# Fitting a minibinder to a bacterial DUF4920 protein

The surface this binder covers on a bacterial DUF4920 domain-containing protein spans strands, neighbouring loops and a helical stretch. It mixes aromatic and aliphatic side chains with charges of both signs. The minibinder has 66 residues, arranged as two helices joined by a loop.

Target sequence: MKGFNILLVFLFGFFSCFAQKDSKILPSKDTNSGTYYGEEFTVDAVDLEKEVWQKYTSMAISDSLHVQFKTKVKEVCKVKGCWMIVELPEGEQAMVRFKNYGFFMPSDISEKEVVLNGLAFVEEMSVEDQKHYAKDASKSADEIAKILTPKRTFSFEASGVLVPN

Starting binder sequence: MTDEEVYELLEARMSQLRKVNNRLYIVRSYPEYPPEKVARAYERAGELLDEVQALQAEIARRKAAQ

The predicted pose of the binder on its target:
């Protein structure tokens, strides 16, 4: 008689131990303690400001990239927190909007570090639009005449935001 | 309104809200931008957000009635 039953029993026991280990080592839903806004997500493969900046600078206008982005909040919109500004390198900033306006950020998180989950993308402000805003802001004709190229702006659509403890 | 009309109106209002909020973001870098235009844009954003939330509540109500 082949000893297949001993091997099968050990394999079943081993698979049960693996299942128990997987259950026991499942990341706690609280390993990233804090408050989730919008959709909950598992924090994994988080990009820092320099890593996201490299991605932004290599994007075409039509591109978007799903990332988890750890950054500092600079400002929350006065209109019920329906957008916010976050830090990028080189004094740059990203405008964060919330998917479908389905959730909002509290106003008291300025200067806090957060993790964004969502889509990074780049927008372009035309020369014409830049001149329009400059004219409305009473810039001189000489200042307006120096606006010669489109300006890239950096945007993020968050499906979820973690504000850590 | 039909379900389709509610969804179409919601999408239009969200698009308008995004444009107003983008303007508010952009003009913050222009210190001499007219403050009355900024104030009206904040007012409009608040109105649009209220409309978006009302339409989302209506959609939720219709789904609950199915």
């Amino acid at each position: 008689m082949k000893g297949f039953n001993i091997l099968l029993v050990f394999l079943f026991g081993f698979f049960s131990c693996f299942a128990q280990k997987d259950s026991k080592i499942l990341p706690s839903k609280d390993t990233n303690s804090g408050t989730y806004y919008g959709e909950e997500f598992t924090v994994d493969a988080v990009d820092l400001e320099k890593e996201v900046w490299q991605k932004y600078t290599s994007m075409a206008i039509s591109d978007s990239l799903h990332v988890q982005f750890k950054t500092k909040v600079k400002e929350v919109c006065k209109v019920k927190g329906c957008w916010m500004i976050v830090e990028l390198p080189e004094g740059e900033q990203a405008m964060v909007r919330f998917k479908n306006y389905g959730f909002f950020m509290p106003s008291d998180i300025s200067e806090k570090e957060v993790v964004l989950n969502g889509l990074a993308f780049v927008e372009e402000m035309s020369v014409e639009d830049q001149k329009h805003y400059a004219k409305d802001a009473s810039k001189s004709a000489d200042e307006i005449a120096k606006i010669l190229t489109p300006k890239r702006t950096f945007s993020f659509e968050a499906s979820g935001v973690l504000v850590p403890n | 309104m039909t379900d389709e009309e509610v969804y179409e109106l919601l999408e239009a209002r969200m698009s308008q809200l995004r444009k107003v909020n983008n303007r508010l973001y952009i003009v913050r870098s222009y210190p001499e931008y007219p403050p009355e235009k900024v104030a009206r844009a904040y007012e409009r954003a608040g109105e649009l957000l209220d409309e978006v939330q009302a339409l989302q509540a209506e959609i939720a109500r219709r789904k609950a009635a199915q």

All structures and outcomes here come from computation, not measurement. Each variant is compared with the parent sequence, meaning the best design so far.

## 1. p.Leu17Phe

Problem: How does p.Leu17Phe compare with the parent sequence?

Solution: It probably matches it, and is not kept. In helix 1, phenylalanine preserves leucine's contact with target Tyr101 and adds Cys82. Binder Arg18 loses its backbone hydrogen bond to Tyr101, perhaps cancelling the gain.

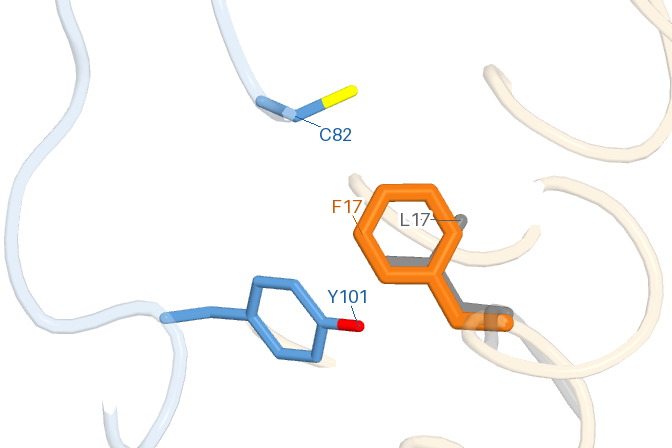
Replacement p.Leu17Phe beside target Cys82 and Tyr101, with the old side chain gray, the new one orange and target residues blue. Here and below, any dashes link polar atoms that lie close in one sampled model; only those that persist from model to model count as bonds in the text.

## 2. p.Asp3Phe + p.Gln53Met

Problem: Should p.Asp3Phe + p.Gln53Met be avoided?

Solution: No, the pair boosts predicted binding and joins the parent sequence. In helix 2, Gln53 only grazes target Lys80 and Phe104, whereas methionine settles against Phe104. Binder Leu49 also gains target Cys82. Position 3, in helix 1, goes from no steady contact to brushing target Gln20. Methionine against an aromatic ring is the likelier explanation, but neither replacement is tested alone.

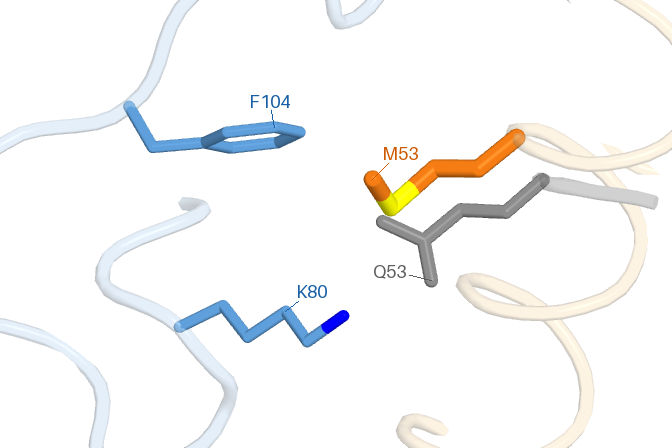
Replacement p.Gln53Met with target Lys80 and Phe104.

## 3. p.Leu49Met

Problem: Is p.Leu49Met an upgrade over the parent sequence?

Solution: No, it is a predicted downgrade, so leucine stays. From helix 2, Leu49 nestles among target Val79, Lys80, Cys82 and Phe104. Methionine keeps Phe104 and reaches Tyr101 but gives up the other three, suggesting that a branched side chain fits this loop better.

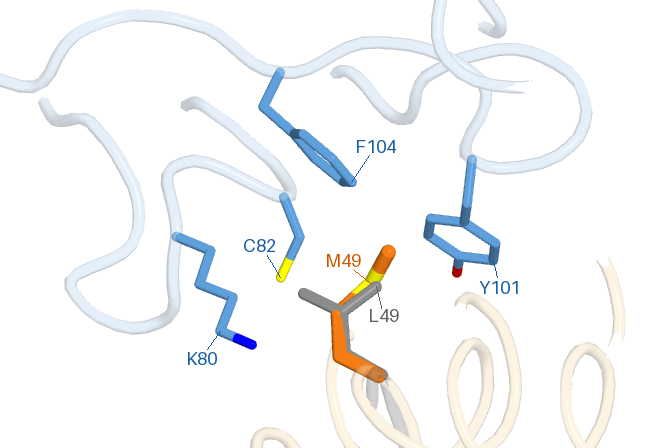
Replacement p.Leu49Met with target Lys80, Cys82, Tyr101 and Phe104, the old binder overlaid on the new pose.

## 4. p.Lys63Leu

Problem: Consider p.Lys63Leu. Does it raise, lower or preserve binding?

Solution: It preserves predicted binding, and the parent sequence stands. Lys63, near the end of helix 2, rests against target Gln20, while leucine finds no lasting partner. That contact appears dispensable.

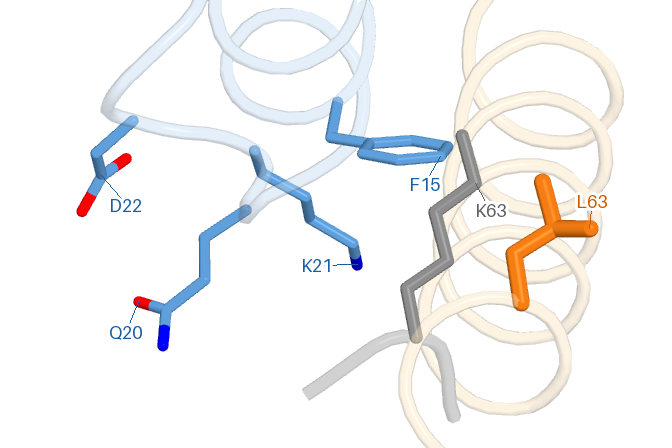
Replacement p.Lys63Leu with target Phe15, Gln20, Lys21 and Asp22.

## 5. p.Leu17Tyr + p.Ile59Val

Problem: Does p.Leu17Tyr + p.Ile59Val strengthen or weaken the complex?

Solution: It greatly weakens the modelled complex and is dropped. Tyr17 still meets target Tyr101, while valine in helix 2 loses isoleucine's faint touch on target Ser23. Binder Met14 loses target Asn100, although binder Asn21 and Tyr30 gain Met95 and Lys139, respectively. Since phenylalanine is tolerated at 17, tyrosine's hydroxyl may be costly to bury, but the valine could also be responsible.

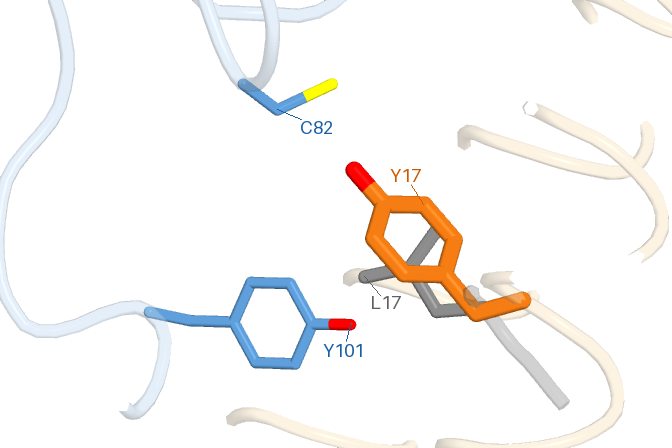
Replacement p.Leu17Tyr with target Cys82 and Tyr101.

## 6. p.Gln56His

Problem: How does p.Gln56His fare against the parent sequence?

Solution: It probably outperforms it, and is carried forward. Like glutamine, this helix 2 histidine touches target Ser23 and hydrogen-bonds to the Asn100 backbone, but it also reaches Ile25. Binder Tyr25 and Arg28 both gain contact with target Trp83. The ring seems to add packing surface without sacrificing the polar link.

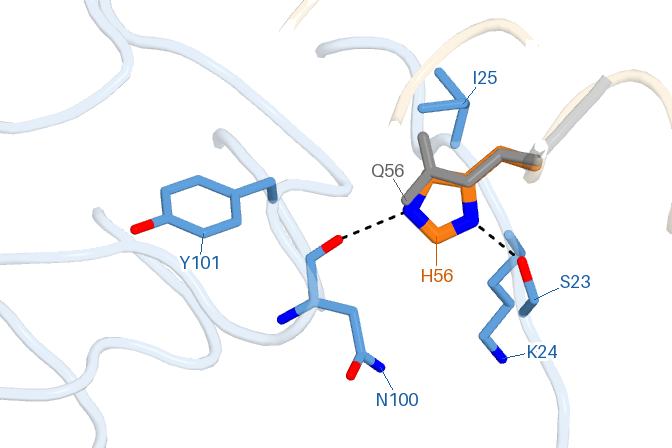
Replacement p.Gln56His with target Ser23, Ile25 and Asn100.

## 7. p.Leu49Asp

Problem: Should p.Leu49Asp be avoided?

Solution: Yes, predicted binding drops, so leucine remains. Aspartate keeps target Lys80 but loses Cys82 and Phe104. Binder Asn21 switches its hydrogen bond from target Trp83 to the Cys82 backbone, and binder Arg18 and Tyr25 lose hydrogen bonds. A carboxylate probably suits this greasy spot poorly, even beside a lysine.

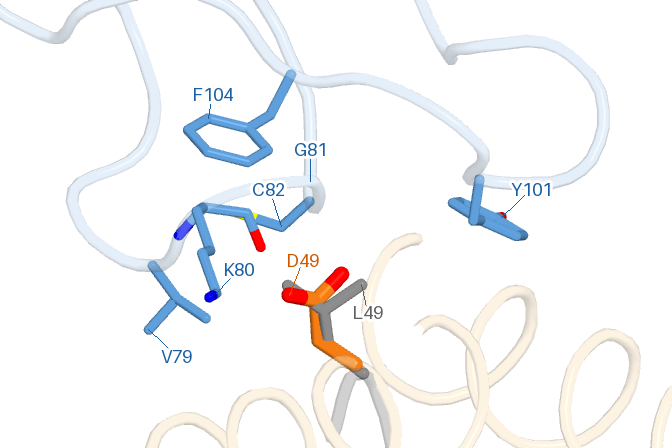
Replacement p.Leu49Asp with target Lys80, Cys82 and Phe104.

## 8. p.Leu10Lys + p.Ala45Ser

Problem: Is p.Leu10Lys + p.Ala45Ser an upgrade?

Solution: No, it is a computed downgrade, and neither replacement is kept. Ala45 in helix 2 sits against target Val79, which serine only skims. In helix 1, lysine loses Leu10's marginal contact with target Ser23, and binder Tyr25 parts from target Trp83. A hydroxyl beside valine may be unfavorable, though the two effects cannot be separated.

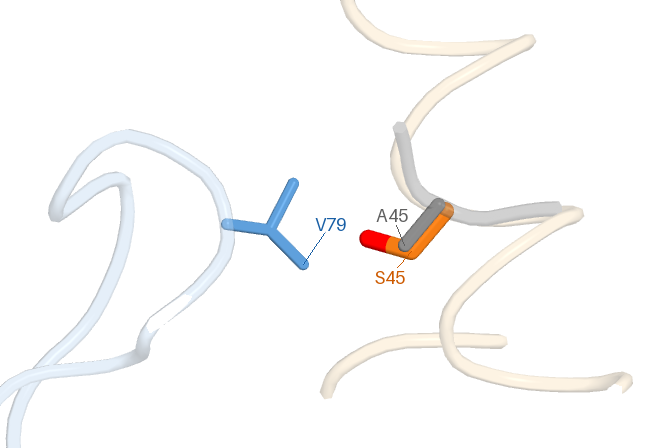
Replacement p.Ala45Ser with target Val79.

## 9. p.Ala45Lys

Problem: Consider p.Ala45Lys. Does it raise, lower or preserve binding?

Solution: It lowers predicted binding sharply, so alanine stays. Lysine leaves target Val79 for Trp83, and the binder shifts. Despite new contacts elsewhere, binder Arg18 loses its hold on target Tyr101, and binder Asn21 its hydrogen bond to Trp83. The space that holds a methyl group seems unable to take a long, charged chain.

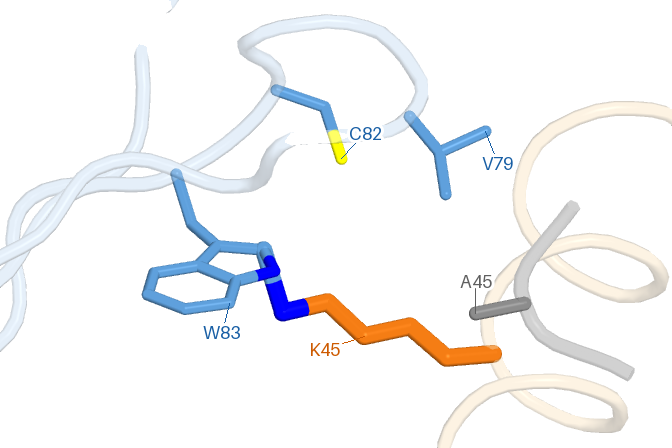
Replacement p.Ala45Lys with target Val79, Cys82 and Trp83.

## 10. p.Tyr25Trp

Problem: Does p.Tyr25Trp strengthen or weaken the complex?

Solution: It is predicted to do neither, and tyrosine is retained. Tyr25 in helix 1 lies against target Trp83, Ile85 and Met95 and hydrogen-bonds to the Gln93 backbone. Tryptophan keeps Ile85 and Met95, trading Trp83 and the hydrogen bond for packing against Gln93. The exchange looks roughly even.

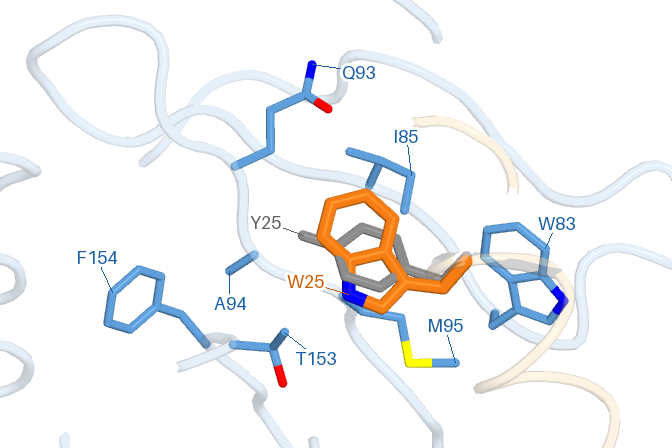
Replacement p.Tyr25Trp with target Trp83, Ile85, Gln93 and Met95.

## 11. p.Asn21Tyr

Problem: How does p.Asn21Tyr compare with the parent sequence?

Solution: It probably underperforms it, and is set aside. Asn21 in helix 1 hydrogen-bonds to target Trp83. Tyrosine touches Cys82, Trp83 and Tyr101 but forfeits that bond, while binder Arg18, Tyr25 and Arg28 lose hydrogen bonds too. Extra bulk apparently cannot repay the lost polar contacts.

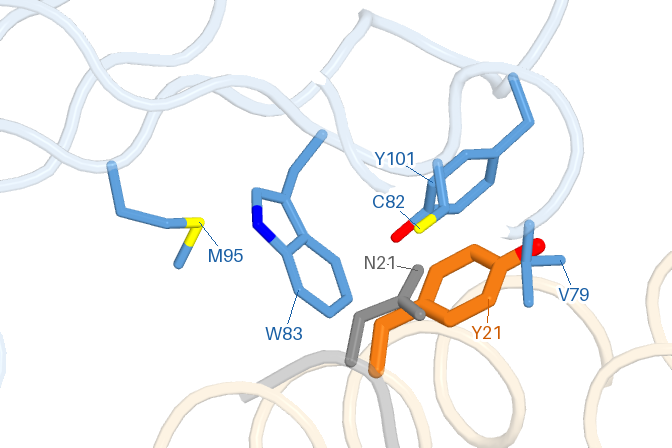
Replacement p.Asn21Tyr with target Cys82, Trp83 and Tyr101.

## 12. p.Ser29Thr + p.Tyr42Arg

Problem: Should p.Ser29Thr + p.Tyr42Arg be avoided?

Solution: Not necessarily; it is predicted to be neutral, leaving the parent sequence unchanged. Tyr42 in helix 2 leans on target Lys78 and Val79. Arginine keeps Val79 but brings a like charge near Lys78. In helix 1, threonine loses Ser29's glancing contact with target Lys151. The contacts do not explain why no penalty follows.

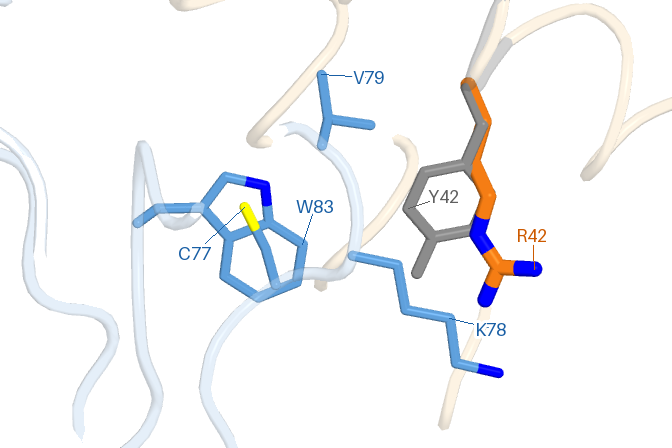
Replacement p.Tyr42Arg with target Lys78 and Val79.

## 13. p.Leu49Val

Problem: Is p.Leu49Val an upgrade over the parent sequence?

Solution: No, it is a predicted sideways move and is not adopted. Valine retains target Lys80, Cys82 and Phe104, although binder Arg18 and Tyr25 lose hydrogen bonds and Tyr25 leaves target Trp83. Unlike methionine and aspartate, it preserves the whole local cluster, which may explain why it is tolerated.

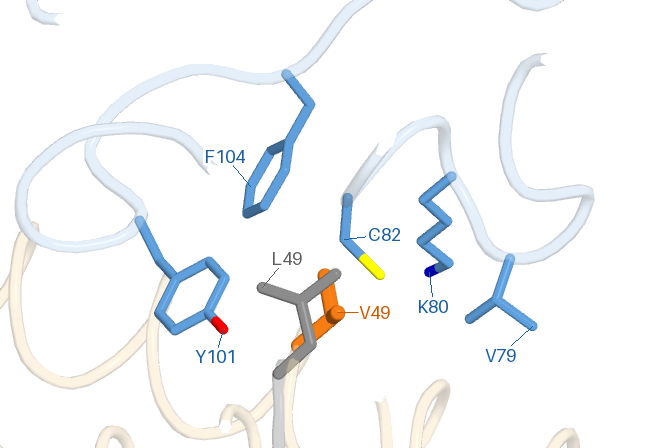
Replacement p.Leu49Val with target Lys80, Cys82 and Phe104.

## 14. p.Gly46Ile

Problem: Consider p.Gly46Ile. Does it raise, lower or preserve binding?

Solution: It preserves computed binding, so glycine stays. Isoleucine turns a slight touch between helix 2 and target Val79 into full contact, while binder Arg28 loses target Trp83. There seems to be room here, but little reward for filling it.

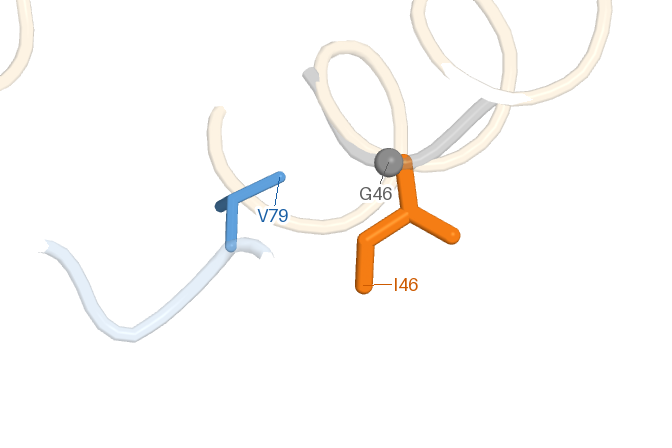
Replacement p.Gly46Ile with target Val79.

## 15. p.Ile26Phe

Problem: Does p.Ile26Phe strengthen or weaken the complex?

Solution: It weakens the modelled complex and is discarded. Ile26 in helix 1 fits against target Met125 and Tyr133. Phenylalanine keeps both and adds Gln130 and Lys151, but binder Tyr25 and Arg28 lose target Trp83, and Tyr25 its bond to target Gln93. The larger ring may nudge its neighbours out of place.

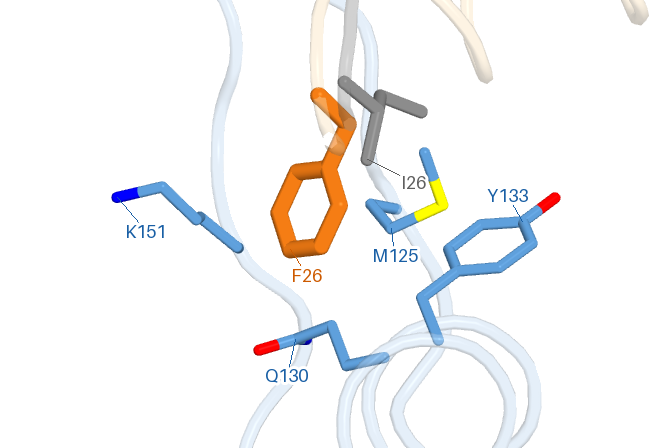
Replacement p.Ile26Phe with target Met125, Gln130, Tyr133 and Lys151.

## 16. p.His56Asn

Problem: How does p.His56Asn fare against the parent sequence?

Solution: It probably underperforms by a wide margin, so histidine remains. Asparagine keeps the hydrogen bond to the target's Asn100 backbone but loses Ser23 and Ile25. Binder Arg18 loses its bond to target Tyr101, and binder Tyr25 and Arg28 leave Trp83. Asparagine, glutamine and histidine all bond to Asn100, so their additional packing may be what ranks them.

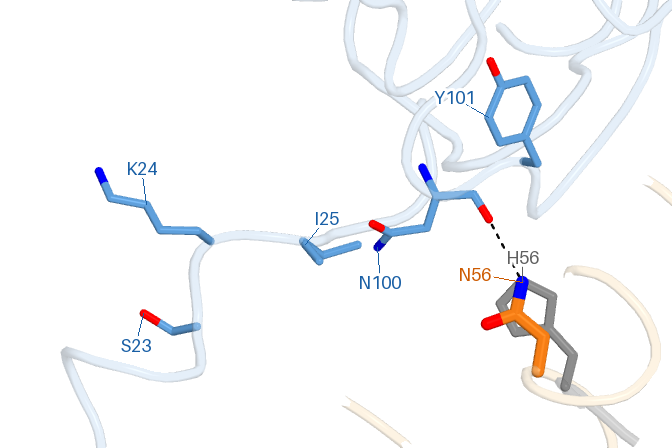
Replacement p.His56Asn with target Ser23, Ile25 and Asn100.

## 17. p.Lys37Arg

Problem: Should p.Lys37Arg be avoided?

Solution: Not necessarily; expected binding is about the same, and lysine stays. Both side chains form a salt bridge from helix 2 to target Asp136, so either positive group appears to serve.

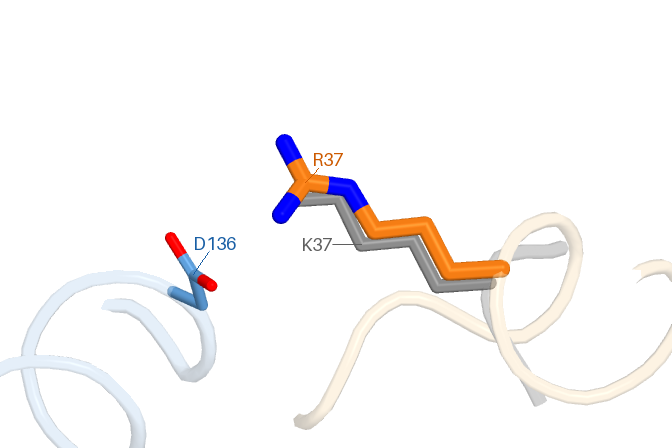
Replacement p.Lys37Arg with target Asp136.

## 18. p.Asn22Arg

Problem: Is p.Asn22Arg an upgrade over the parent sequence?

Solution: Yes, it is a predicted upgrade and is kept. Asn22 in helix 1 hardly reaches target Met95 and Glu123. Arginine lies along Glu123, forms a salt bridge with it and hydrogen-bonds to target Thr153. Its reach and charge plausibly outweigh binder Arg28's lost contact with target Trp83.

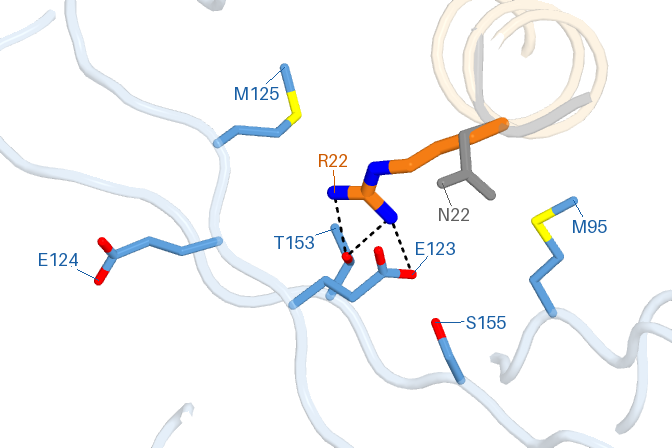
Replacement p.Asn22Arg with target Met95, Glu123 and Thr153.

## What this target wants from a binder

The best design carries p.Asp3Phe + p.Asn22Arg + p.Gln53Met + p.Gln56His. It ranks far above the start, and its interface is predicted with confidence.

Final binder sequence: MTFEEVYELLEARMSQLRKVNRRLYIVRSYPEYPPEKVARAYERAGELLDEVMALHAEIARRKAAQ

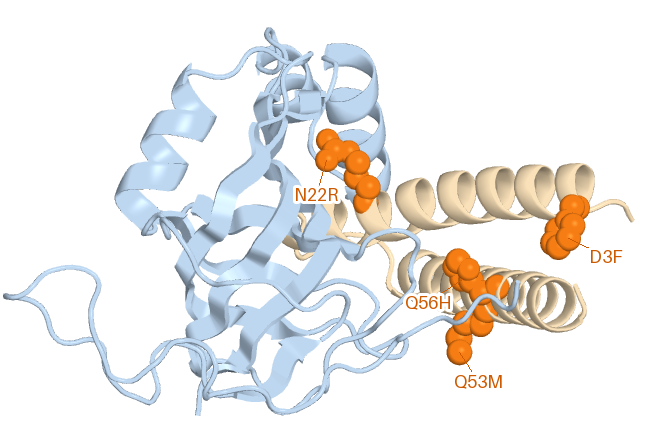
The whole final complex, with the target pale blue, the binder pale orange and side chains that differ from the start as orange spheres.

Along helix 1, the predictions favor leucine or phenylalanine at 17 against target Tyr101, asparagine at 21 bonded to Trp83, and arginine at 22 paired with Glu123. They accept tyrosine or tryptophan at 25 over target Ile85 and Met95, and prefer isoleucine at 26 beside Met125 and Tyr133.

Along helix 2, they favor a positive charge at 37 for target Asp136, alanine at 45 against Val79, and a branched hydrophobic residue at 49 among Lys80, Cys82 and Phe104. Methionine at 53 looks useful, though it shares credit with binder Phe3. Histidine leads at 56, where only the bond to target Asn100 stands out in the final interface, so the packing explanation remains tentative.

The binder's loop residues Tyr30 and Tyr33 cover target Tyr133, while binder Arg28 and Asp50 form salt bridges with target Glu75 and Lys80, respectively. No variant tests these positions.

The predictions argue against lysine at 45, methionine or aspartate at 49, asparagine at 56, and bulky rings at 21 or 26. They tend to favor added contacts that leave the surrounding hydrogen bonds intact.